Mutating a minibinder against a DUF2853 family protein

The target was a DUF2853 family protein from Robiginitomaculaceae, possibly a single domain of it.

Target sequence: MAKTREYDADADNATVTKVEKYLGGSLANKDAKYVSCSDETELDTIVKGFMKKKLGVDDKDAALEKVKAVCTTMKPTRMKNRVTFYYLLAKNEGKLGEF

Starting binder: SNNANGGPVTPLERRAARLFMVRFGRRIDRTQRRLGRLVTDKELFKIRRAVIRETARRYGITAAQANRAIDDVFSESEQNAMVDAVYARFQ

Predicted starting complex, target first:
């Protein structure tokens, strides 16, 4: 289980699990445990994939700003857990119910 | 996921996890001294994968078993705290 509650005290285990299962089914790289915020290619992949296709954020620049906002939120944590990262993206868009 | 579906993490696997943490920290430190700068997140994750594979081979276990054991022995907070300490010592 990710440390999602450090960033959202009200995080529901069932919801975090649903996000985790979505990522396991939708990502080709099952060894991608952490998000690299310094890797522009990785952030672009999140923008073009999860942000656009799951969360419906079509404006590329707006999506990138939202992705970077989660990078900032998680800044105290150097190895940023991918499930937590995507959970926060979905939470920030009000889309946790869509999993 | 952790060890719930694959049985308890064994004492051998726990020893592998502890060696991993020592080697991971040492490898980060050595790499930063060689480069003259902090490693990037991408480099950090590459180092982590390499040390996991090396440690798993040494103990005759899989990388997946090693990963599970690491998370069983050390919380994510503890793993990040070790990495943060290595970064801080470079400064």
């Amino acid at each position: 289980m990710a440390k999602t509650r450090e960033y959202d005290a009200d995080a529901d285990n069932a919801t975090v699990t649903k996000v985790e299962k979505y990522l396991g089914g939708s990502l080709a790289n099952k060894d991608a445990k952490y998000v690299s915020c310094s890797d522009e290619t990785e952030l672009d992949t999140i923008v073009k994939g999860f942000m656009k296709k799951k969360l419906g954020v079509d404006d590329k620049d707006a999506a990138l700003e939202k992705v970077k906002a989660v990078c900032t939120t998680m800044k105290p944590t150097r190895m940023k857990n991918r499930v937590t990262f995507y959970y926060l993206l979905a939470k920030n868009e009000g889309k946790l119910g869509e999993f | 996921s952790n060890n719930a579906n694959g049985g308890p993490v064994t004492p051998l696997e726990r020893r592998a996890a502890r060696l991993f943490m020592v080697r991971f920290g040492r490898r980060i430190d050595r790499t930063q001294r060689r480069l003259g700068r902090l490693v990037t997140d991408k480099e950090l994750f590459k180092i982590r994968r390499a040390v996991i594979r090396e440690t798993a081979r040494r103990y005759g276990i899989t990388a997946a078993q090693a990963n599970r054991a690491i998370d069983d022995v050390f919380s994510e907070s503890e793993q990040n705290a070790m990495v943060d300490a290595v970064y801080a010592r470079f400064q």

All structures and binding effects here were computed, and none was measured.

Engineered into the starting binder, F24->I + S77->Q + N80->L was predicted to loosen binding greatly. F24, in helix 1, had rested on target M79. In helix 4, S77 had hydrogen-bonded to target E6, and N80 to the backbone of target R78 and M79, which leucine's side chain cannot do. The mutant could not be placed reliably, leaving the cause uncertain.

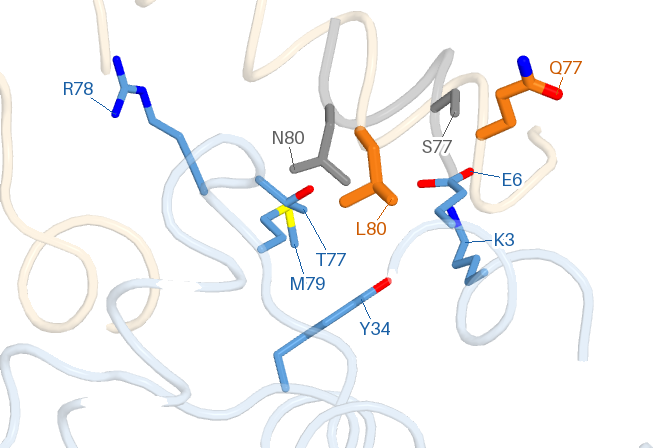
N80->L and S77->Q near target K3, E6, R78 and M79, with old side chains gray, new ones orange and target residues blue. These views use one predicted model apiece and draw its polar contacts as dashes; a bond that most other predictions lack is treated as absent in the text.

Grafting E76->V + D84->T onto helix 4 of the incumbent, still the starting binder, sharply weakened its predicted grip. V76 lay against target K3 and E6 but lacked glutamate's hydrogen bond to target N81. The uncharged T84 gave up a salt bridge to target R78. New contacts elsewhere apparently could not offset these polar losses.

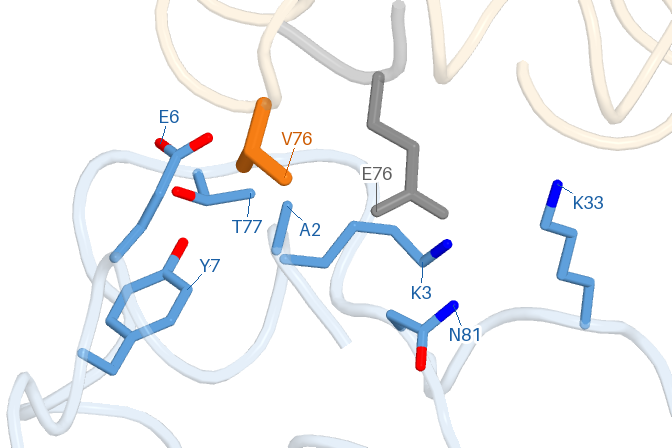
E76->V near target K3, E6 and N81.

Under R48->A + D71->G, the modelled interface became far weaker, with no dependable binding mode. R48, in helix 2, had leaned on target Y34, despite lying near the like-charged target K33. D71, in helix 3, had formed a salt bridge with that lysine. Truncating both probably removed their hold on this loop.

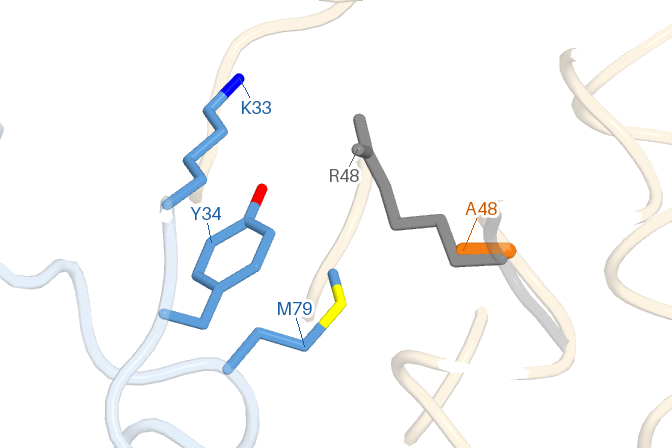
R48->A laid onto the earlier design's pose, near target K33, Y34 and M79.

The R48->P + D71->P mutant looked like a large step backward in predicted binding and had no convincing placement. Besides removing the side chains that met target Y34 and K33, the prolines may have distorted both helices, since proline lacks a backbone hydrogen-bond donor.

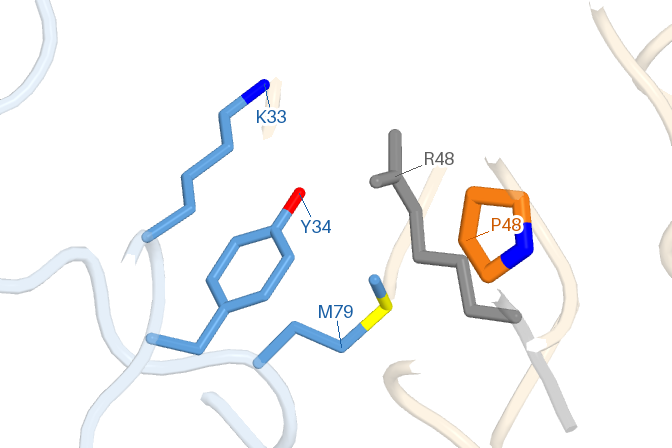
R48->P near target K33, Y34 and M79.

Introduced together, E76->D + S77->K roughly preserved predicted binding and were not retained. D76 still touched target K3, but lost the bond to target N81 and sat near the like-charged target E6. K77 only grazed E6, where serine had hydrogen-bonded. The contacts did not explain why this cost so little.

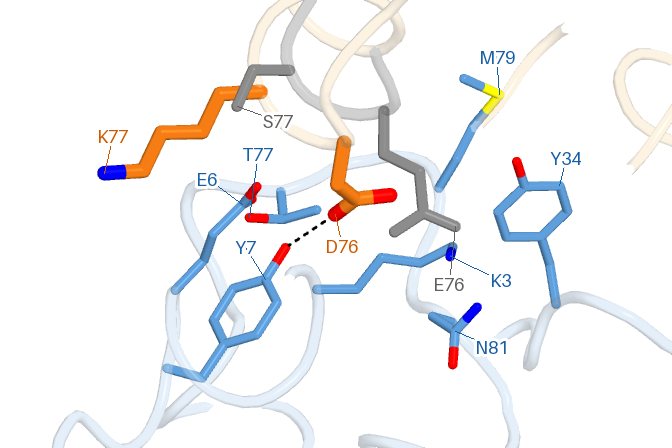
E76->D and S77->K near target K3, E6 and N81.

Adding F24->A + D41->R loosened the computed grip severely, leaving no trustworthy complex. Alanine removed the ring that had met target M79. In helix 2, a long cation replaced the small acid resting on target S36, and may have suited that loop poorly.

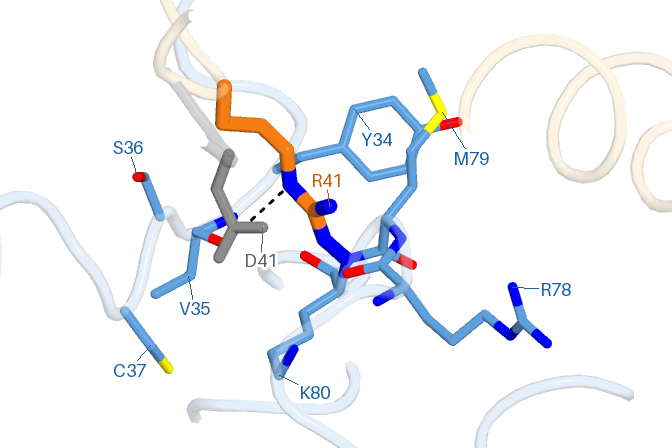
D41->R near target S36, C37 and R78.

With D41->A + E76->V + Q79->I, the predicted interface became much weaker, and its geometry was uncertain. D41 had touched target S36, E76 had bonded to target N81, and the binder's Q79, in helix 4, had brushed target Y34 and M79. Three polar side chains became nonpolar together, so none could be singled out.

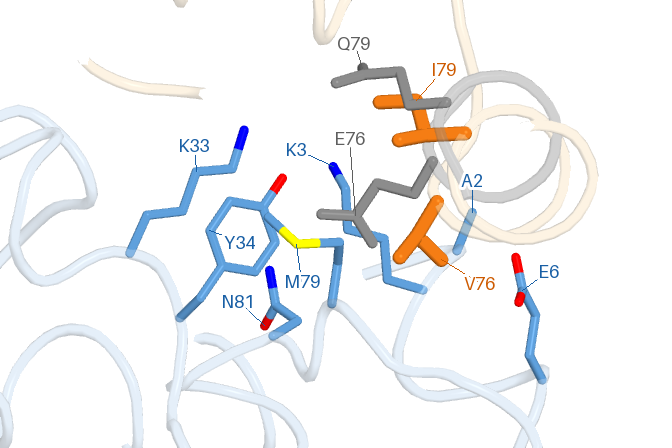
E76->V and Q79->I near target K3, Y34, M79 and N81.

The N80->E + Y87->F mutant looked like an improvement in predicted binding and became the incumbent. E80 traded asparagine's backbone bonds for a salt bridge to target K3. F87, in helix 4, lay on target R78 as tyrosine had, suggesting the hydroxyl was dispensable. The binder's F24 left target M79, while its D41 gained hydrogen bonds to target S36 and the backbone of C37 and S38.

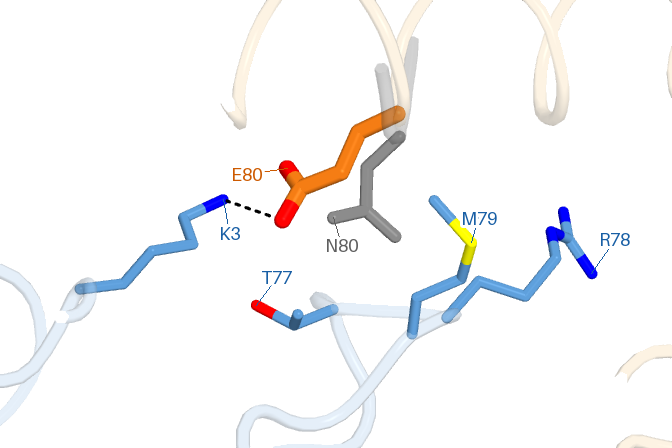
N80->E near target K3, R78 and M79.

Built into that incumbent, F45->L + S77->D + E80->N tightened predicted binding and was carried forward. L45, in helix 2, covered target Y34, S36 and M79 as phenylalanine had. D77 took over the salt bridge to target K3, despite the nearby target E6, while the restored N80 bonded to the backbone of target M79. The binder's F24 also returned to M79. Satisfying both the lysine and the backbone may have been the advantage.

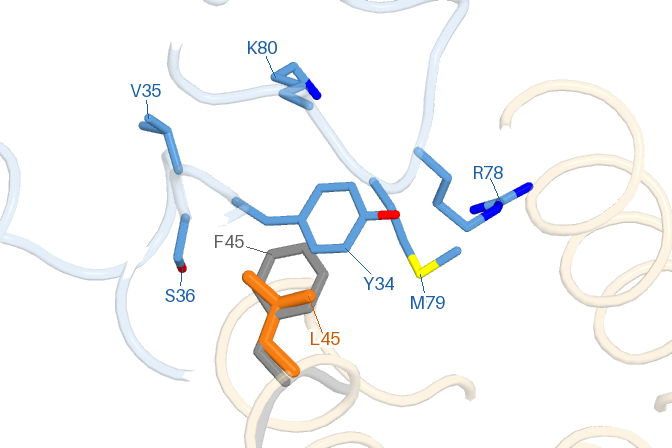
F45->L near target Y34, S36 and M79.

Grafting on I52->M + F87->L loosened the predicted grip. Position 52, in helix 2, made no lasting target contact with either side chain. L87 still met target R78, though perhaps less well than a flat ring, which can stack against arginine. The binder's D41 also lost its packing on target S36.

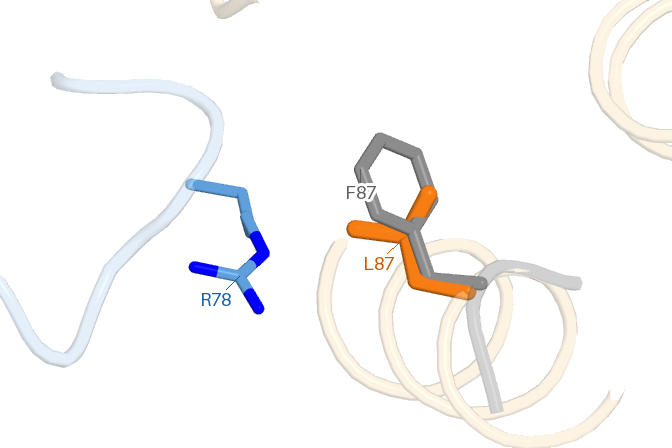
F87->L beside target R78.

Under A4->L + L45->V + F87->G, the computed interface became far weaker. Loop position 4 stayed clear of the target. The shorter V45 merely brushed target Y34 and no longer reached S36 or M79, while G87 left target R78 without its ring. The binder's D84 lost its salt bridge to R78 and D41 gained one, suggesting that the binder had shifted as its packing thinned.

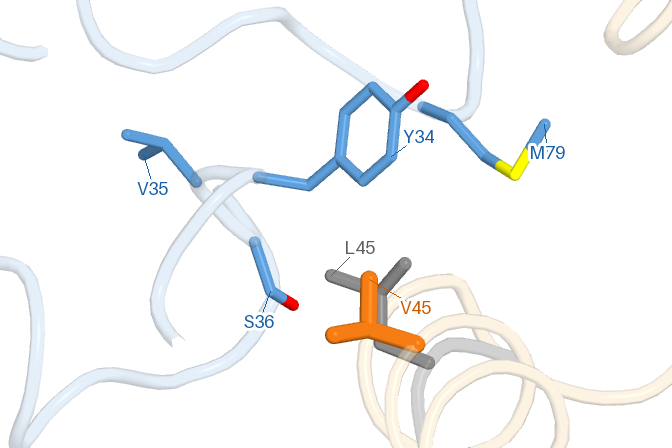
L45->V near target Y34, S36 and M79.

The K42->L + D84->N mutant looked like a step backward in the predictions. L42, in helix 2, kept the backbone hydrogen bonds to target S36 and S38 but lost lysine's salt bridge to target D39. N84 only skimmed target P76 and R78, without aspartate's salt bridge. Removing two charge pairs plausibly explained the decline.

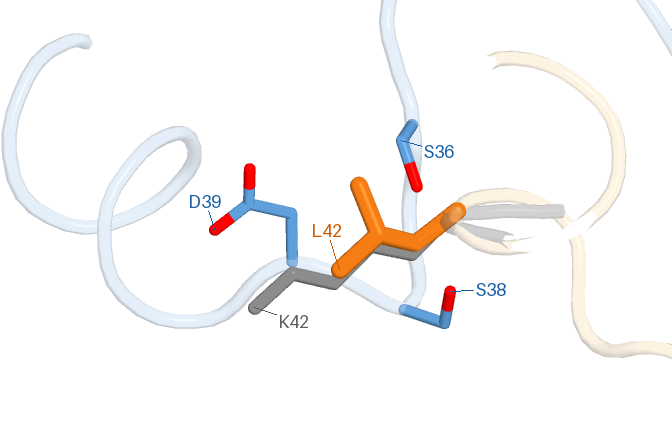
K42->L near target S36, S38 and D39.

Engineered into the incumbent, Q32->M + Q79->S strengthened predicted binding, and both mutations were kept. Position 32, in helix 1, had no persistent target contact before or after. S79 grazed target M79, whereas glutamine had also grazed Y34. The binder's E76 gained packing on target K33, but the contacts offered little explanation for the improvement.

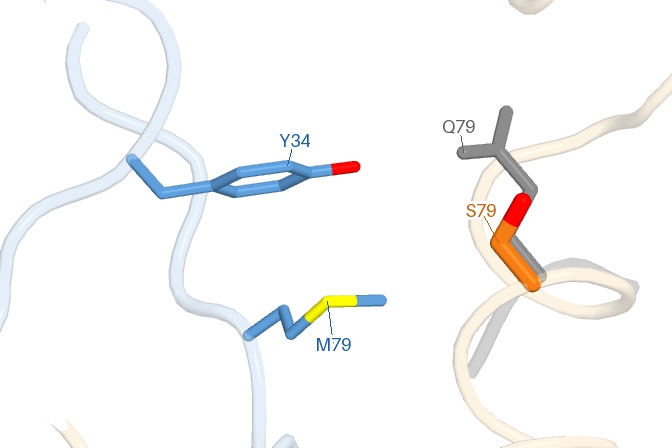
Q79->S near target Y34 and M79.

Placing E76->Q + D77->E on the new incumbent greatly loosened its modelled grip. Q76 left target K33 and N81 for K3. E77 lost the salt bridge to K3 but remained near target E6, probably leaving that repulsion uncompensated. The binder's L44 also came away from target R78.

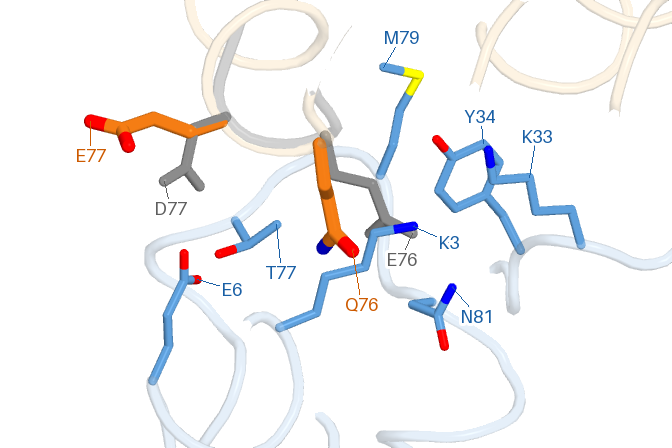
E76->Q and D77->E near target K3, E6, K33 and N81.

Under R49->A + E76->N, the predicted interface became weaker. In helix 2, A49 scarcely reached target D31, with which arginine had formed a salt bridge. N76 hydrogen-bonded to target K33 and Y34 instead of N81, apparently too little to repay the losses.

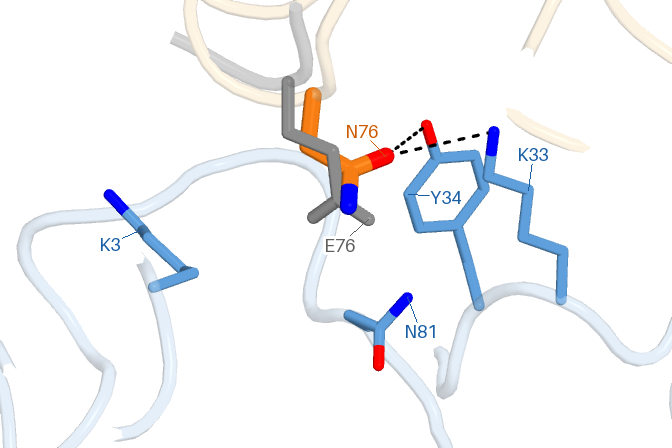
E76->N near target K33, Y34 and N81.

The D41->P + F87->Y mutant looked like a major setback for predicted binding. P41 kept aspartate's contact with target S38 but not S36, while Y87 still lay on target R78. The binder's L44 left target M79 and its E76 left target K33. Tyrosine had been tolerated in the starting binder, making proline the likelier cause, though this was not isolated.

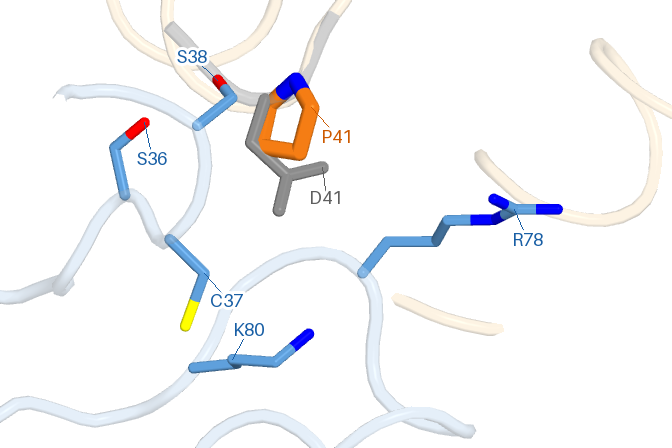
D41->P near target S36, C37 and S38.

The best design was the incumbent carrying Q32->M + F45->L + S77->D + Q79->S + Y87->F. Its modelled interface was confident, and its predicted binding far exceeded that of the starting binder.

Final binder: SNNANGGPVTPLERRAARLFMVRFGRRIDRTMRRLGRLVTDKELLKIRRAVIRETARRYGITAAQANRAIDDVFSEDESNAMVDAVFARFQ

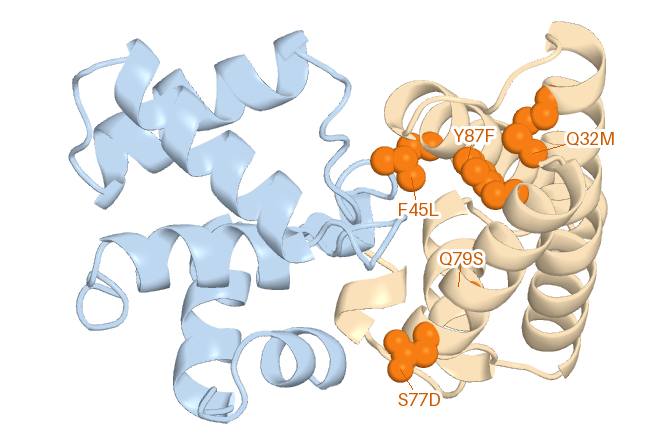
The whole final complex, with the target pale blue, the binder pale orange and side chains that differ from the start as orange spheres.

The predictions favored a hydrophobic core around target M79, supplied by the binder's F24, L44, L45 and V83. Leucine or phenylalanine at 45 also reached target Y34 and S36, whereas valine fell short. Target R78 was best served by an aromatic ring at 87 and an acid at 84. Around this core, the favored binder paired K42 with target D39, R49 with target D31, D71 with target K33 and D77 with target K3. It kept D41 against target S36 and R48 on target Y34, with E76 bonding to target N81 and N80 to the target backbone. Position 80 also accepted glutamate, and 76 tolerated aspartate alongside K77.

The predictions disfavored prolines in the contacting helices, small side chains at 24, 48 or 87, uncharged residues at 76, and stripping these salt bridges without compensation. Since every mutant combined mutations, these preferences were inferred from groups of changes.